The nanobody in this design run covers a mostly helical surface of dynein light chain from Selaginella moellendorffii. One helix runs through the middle of the site, bordered by a neighboring helix and the start of the chain. The direction of every change in binding, like every structure here, comes from computation and has not been checked by experiment.

Target sequence: MSSSSSLSKLVRLKAADMGVTMQEHAFYCANQVLDAMDKLHCKRVAWTLKKEFDKAYGPAWHCIVGTSFGSYVTHSVGGFLYFSIGKVSVLLFQTAVELIEHH

Starting nanobody: QVQLVETGGGLVQAGGSLRLSCATSGFIFNTIARGWYRQAPGKERELVASIFEGGTTFYADSVKGRFTISRDNAKNTISLEMNSLKPDDTAVYYCNIFGANDRGSNNWGQGTQVTVSS

Residues are numbered sequentially along each chain, not by an antibody scheme. At the start, the binder's CDR1 and CDR3 loops sit near target E24 and Y28, while CDR2 reaches from target Q32 across to E52. Each step edits the binder and is compared with the running best.

## Step 1: Position 106

Problem: What does N to H at position 106, in CDR3, do?

Solution: The design ranks better and becomes the running best. N106 has no lasting contact, whereas H106 rests against target S6 and Y28. Binder A33, F52 and F98 also gain contact with Y28, though F52 loses target V33. The histidine ring probably helps enclose the tyrosine.

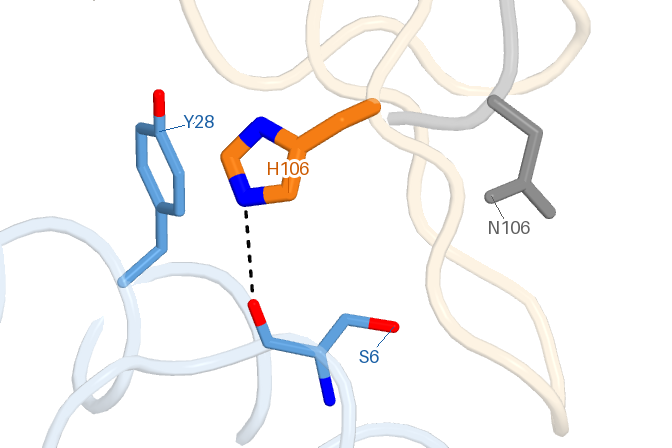
N106H near target S6 and Y28, with the old binder overlaid on the new pose; old side chains are gray, new ones orange and target residues blue. Only one of the repeated predictions is pictured each time, with dashes for its possible hydrogen bonds; a bond that most other predictions lack is treated as absent in the text.

## Step 2: Positions 33 and 58

Problem: What follows from A to Y at position 33 in CDR1 and F to R at position 58 in CDR2?

Solution: The pair ranks far worse, with no reliable placement of the binder. A33 had touched target Y28, and F58 had covered target V33, A36 and R44. Crowding at the first site or positive charge near R44 could be responsible.

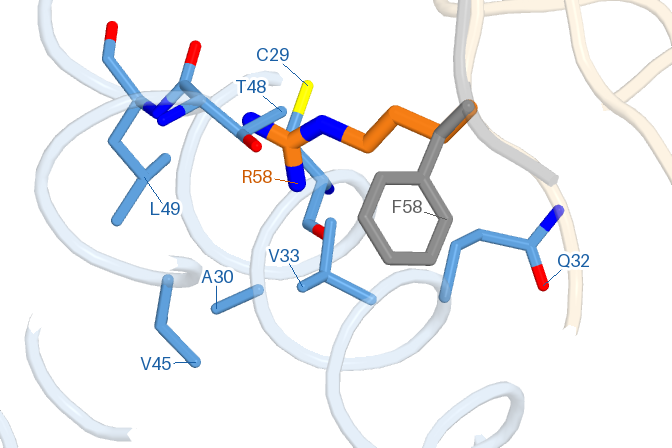
F58R overlaid on the earlier pose, with target residues including Q32, V33 and T48.

## Step 3: Positions 98 and 104

Problem: How does CDR3 take F to N at position 98 and G to N at position 104?

Solution: Predicted binding is reduced, and the pose shifts. F98 lay against target S6 and Y28, but N98 only grazes Q32. N104 loses the glycine's faint contact with target S3 and S6. The missing ring is a plausible cause, though neither edit is tested alone.

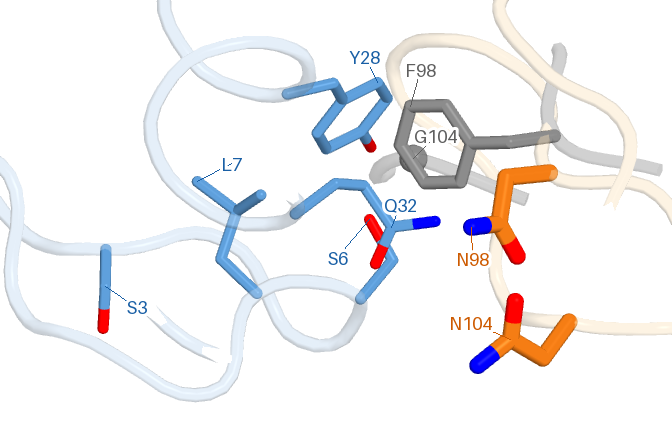
F98N and G104N with target S3, S6, L7, Y28 and Q32.

## Step 4: Positions 58 and 105

Problem: What about F to I at position 58, with S to P at position 105 in CDR3?

Solution: The modelled interface improves, and both edits carry forward. I58 keeps target V33 and trades A36 and R44 for Q32 and T48, so a compact nonpolar side chain may suit this spot between the helices. P105 brushes target S6, which the serine did not, and binder A33 loses Y28. The credit cannot be divided here.

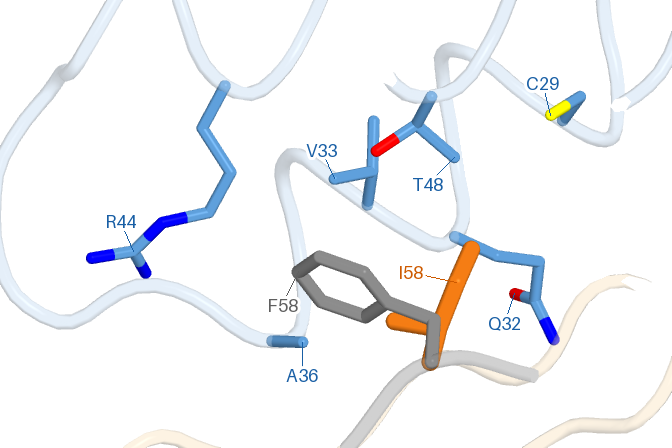
F58I among target C29, Q32, V33, A36, R44 and T48.

## Step 5: Position 55

Problem: Can CDR2 accept G to Y at position 55?

Solution: The edit is computed to be strongly unfavorable, leaving the binding pose uncertain. G55 only skims target E52 and K55, so contacts explain little. The loop may need glycine's backbone freedom.

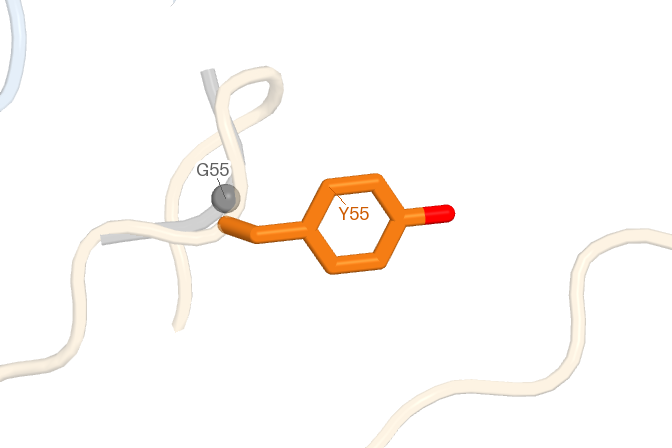
G55Y overlaid on the earlier pose, with no target residue close enough to draw.

## Step 6: Position 53

Problem: What happens when E to R at position 53 reverses a charge in CDR2?

Solution: The design ranks far worse and has no dependable pose. Binder E53 had only slight contact with target E52. An arginine near that acid looks attractive on paper, and the contacts do not explain the result.

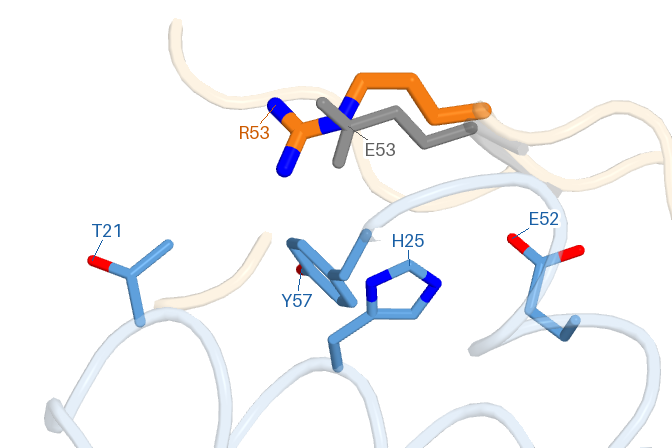
E53R overlaid on the earlier pose, with target T21, H25, E52 and Y57.

## Step 7: Positions 32 and 98

Problem: How do I to F at position 32 in CDR1 and F to Q at position 98 fare?

Solution: Predicted binding is sharply reduced, and the binder cannot be placed with confidence. I32 had fitted against target E24, H25 and Y28, and F98 against S6, Y28 and Q32. Either edit could disturb the packing around Y28.

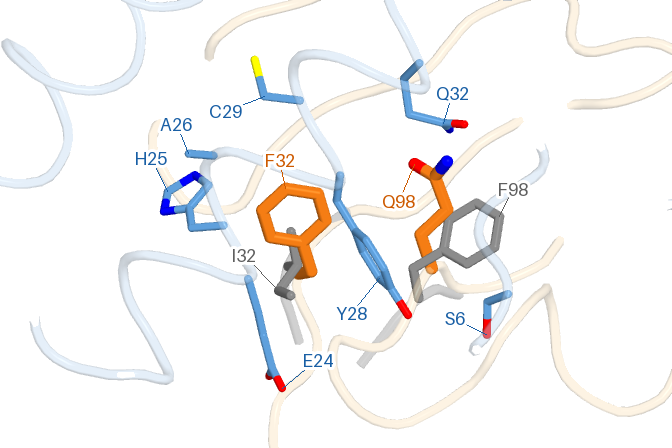
I32F and F98Q overlaid on the earlier pose, with target residues including E24, H25, Y28 and Q32.

## Step 8: Position 52

Problem: What is the effect of F to V at position 52, in CDR2?

Solution: The modelled interface deteriorates severely, and no trustworthy pose emerges. F52 had spanned target H25, Y28, C29, Q32 and E52. Valine is also nonpolar, but is probably too short to bridge both helices.

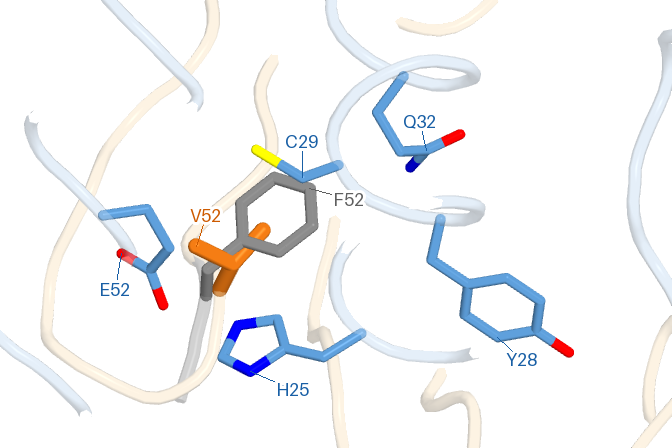
F52V overlaid on the earlier pose, with target H25, Y28, C29, Q32 and E52.

## Step 9: Position 54

Problem: Does CDR2 accommodate G to R at position 54?

Solution: This ranks far worse, with the pose unresolved. The backbone of G54 had formed a hydrogen bond to target E52. Adding a side chain may disturb the turn that presents this bond.

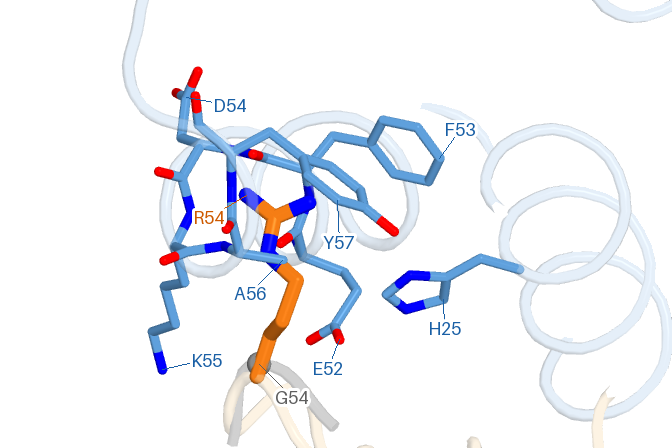
G54R overlaid on the earlier pose, with target residues including E52, K55 and A56.

## Step 10: Position 34

Problem: What comes of R to Q at position 34, in CDR1?

Solution: The edit is computed to be favorable and joins the running best. Neither side chain touches the target consistently, so contacts offer no explanation. Removing the charge may act indirectly.

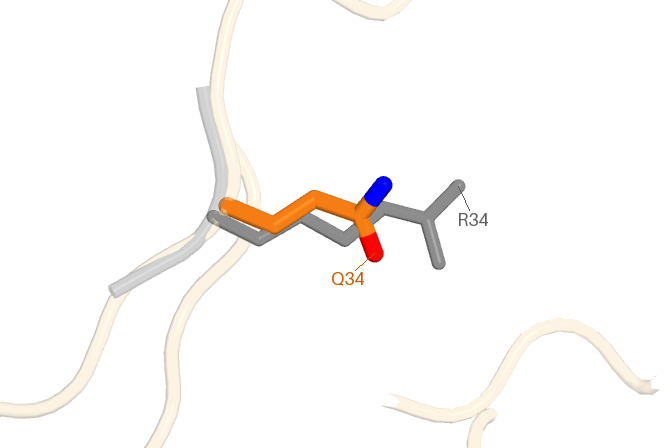
R34Q, with no target residue close enough to draw.

## Step 11: Position 99

Problem: How does G to R at position 99, in CDR3, compare?

Solution: Predicted binding is greatly reduced. G99 had no regular contact, and R99 just brushes target T48 in a different pose. The long side chain may reshape the loop next to binder F98.

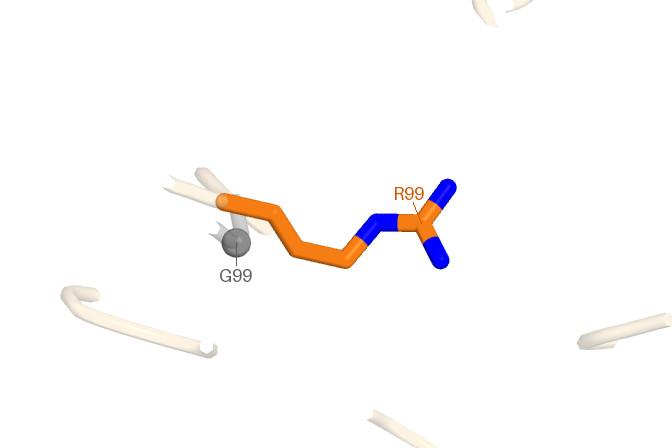
G99R with the old binder overlaid on the new pose, and no target residue close enough to draw.

## Step 12: Positions 50 and 54

Problem: What do S to A at position 50 and G to P at position 54 do to CDR2?

Solution: Together they rank far worse and yield no credible pose. Alanine lacks the hydroxyl that bonded to target Q32. Proline stiffens the backbone that bonded to target E52 and removes its NH. Either could matter.

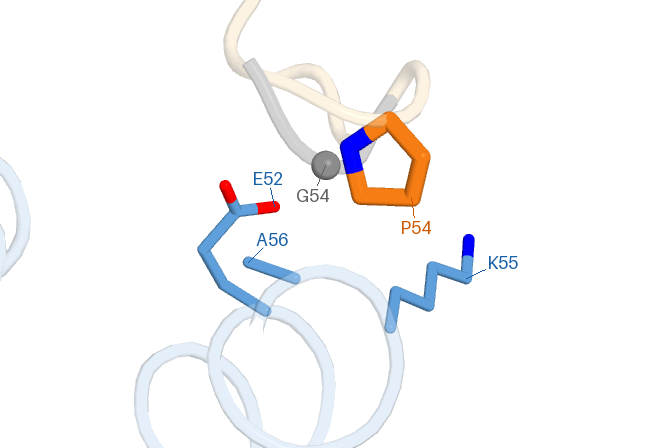
G54P overlaid on the earlier pose, with target E52, K55 and A56.

## Step 13: Position 101

Problem: What does N to L at position 101 mean for CDR3?

Solution: The edit is computed to be highly unfavorable, and the binder's placement becomes unclear. N101 had a backbone hydrogen bond to target E24. Leucine could in principle keep it, so the cause may be loop shape or a greasy group beside an acid.

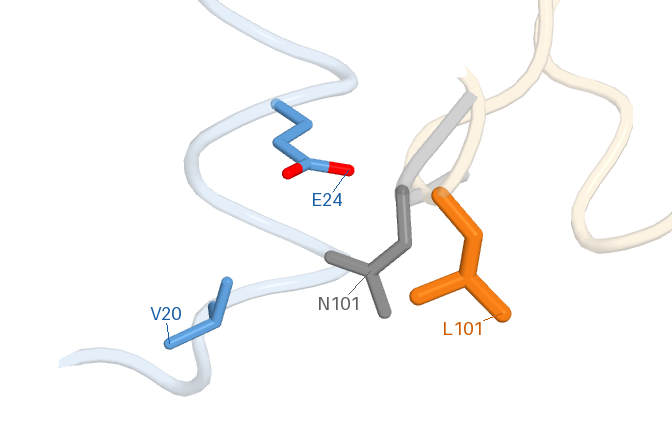
N101L overlaid on the earlier pose, with target V20 and E24.

## Step 14: Positions 31 and 105

Problem: What happens with T to I at position 31 in CDR1 and P to S at position 105?

Solution: Predicted binding is improved, and both edits enter the running best. Position 31 stays clear of the target, while the restored S105 grazes target S6, which proline no longer did. Binder G104 and H106 gain hydrogen bonds to S6, and H106 gains packing with Y28. A freer CDR3 may settle better, although I31 could also contribute.

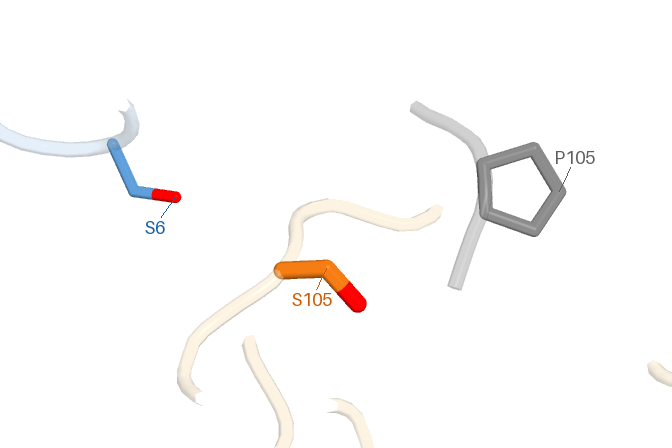
P105S beside target S6, with the old binder overlaid on the new pose.

## Step 15: Position 58

Problem: How does I to N at position 58 rank?

Solution: It ranks far worse. I58 sat against target Q32 and V33, whereas N58 meets M37 in a different pose. Asparagine is similar in size but polar, which suggests that this site needs a nonpolar side chain.

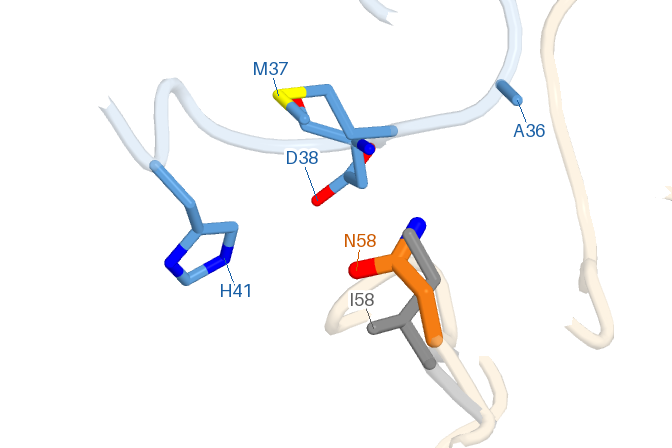
I58N near target A36, M37, D38 and H41, with the old binder overlaid on the new pose.

## Step 16: Positions 55 and 98

Problem: What results from G to N at position 55 and F to I at position 98?

Solution: The modelled interface deteriorates. N55 still skims target E52 but not K55, and I98 keeps Y28 but loses S6. Binder A33, Y37 and H106 all lose contact with Y28, although G104 gains a backbone hydrogen bond to it. Isoleucine may fill the space less well, but the lost glycine could also be responsible.

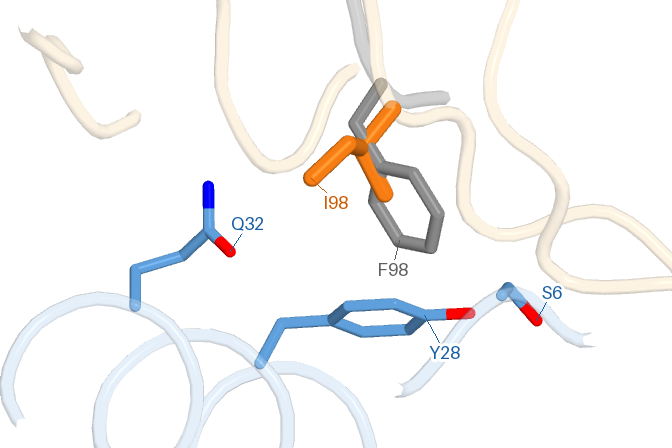
F98I with target S6, Y28 and Q32.

## Step 17: Position 52

Problem: What difference does F to Y at position 52 make?

Solution: Predicted binding falls steeply, with no convincing pose. Tyrosine adds just a hydroxyl to the ring that met target Y28, C29, Q32 and E52. The site may have neither room nor a partner for it.

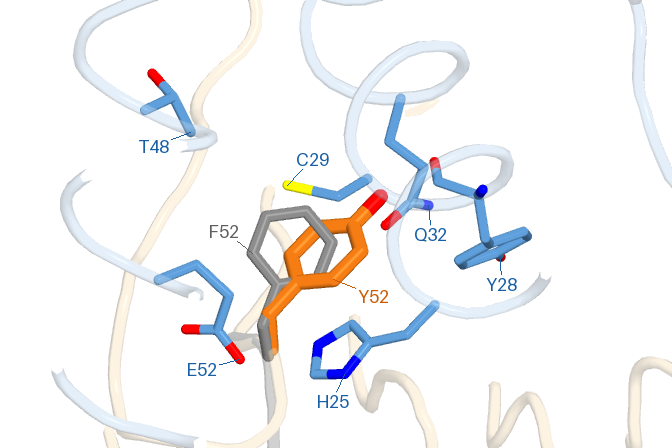
F52Y overlaid on the earlier pose, with target H25, Y28, C29, Q32, T48 and E52.

## Step 18: Positions 52 and 59

Problem: How does CDR2 respond to F to Q at position 52 and Y to R at position 59?

Solution: The pair ranks far worse, and the pose is again undetermined. Glutamine removes the central ring, while arginine puts positive charge where Y59 lightly touched target A36 and R44. Steps 8 and 17 suggest that losing F52 could be enough.

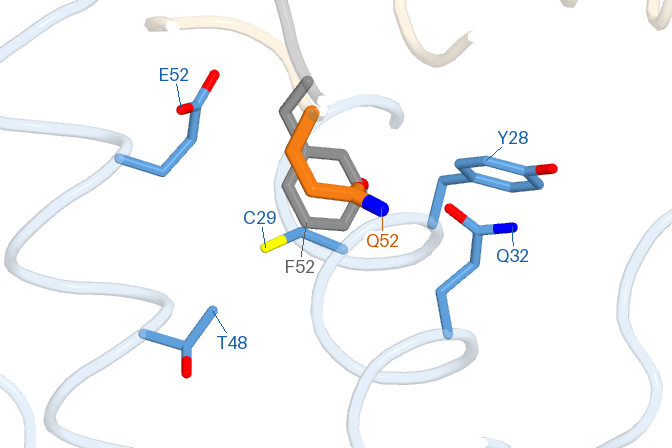
F52Q overlaid on the earlier pose, with target Y28, C29, Q32, T48 and E52.

## What the target wants

The overall best is the design from step 14. It carries T to I at position 31, R to Q at 34, F to I at 58 and N to H at 106. It ranks far better than the start, with a confidently predicted interface.

Final nanobody: QVQLVETGGGLVQAGGSLRLSCATSGFIFNIIAQGWYRQAPGKERELVASIFEGGTTIYADSVKGRFTISRDNAKNTISLEMNSLKPDDTAVYYCNIFGANDRGSHNWGQGTQVTVSS

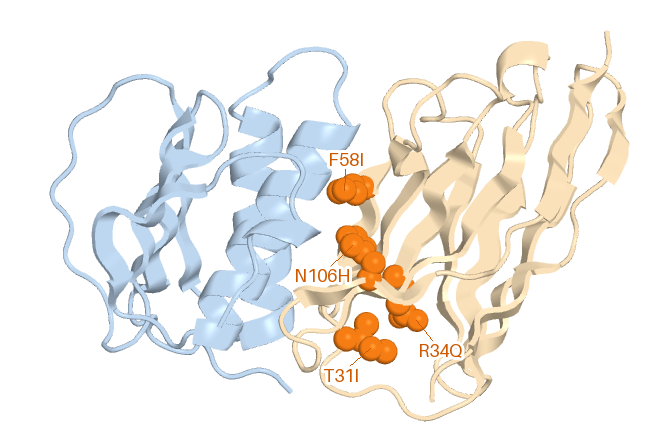
The final complex, with the target pale blue, the binder pale orange and side chains that differ from the start as orange spheres.

The predictions favor enclosing target Y28 with binder I32, A33, F52, F98 and H106. Phenylalanine at 52 is the clearest preference, since smaller and more polar replacements fare badly. Phenylalanine also looks best at 98, though it is only ever changed alongside another edit. Position 58 favors a nonpolar side chain against target V33.

Polar contacts frame this core. Binder Y37 and S50 hydrogen bond to target Q32, G54 and T56 to E52, and G104 and H106 to S6, while binder D61 forms a salt bridge with target R44. The predictions favor keeping the glycines at 54, 55 and 99 and the asparagine at 101, and avoiding arginine at 53, 54 and 99, even where a nearby target acid seems to invite it.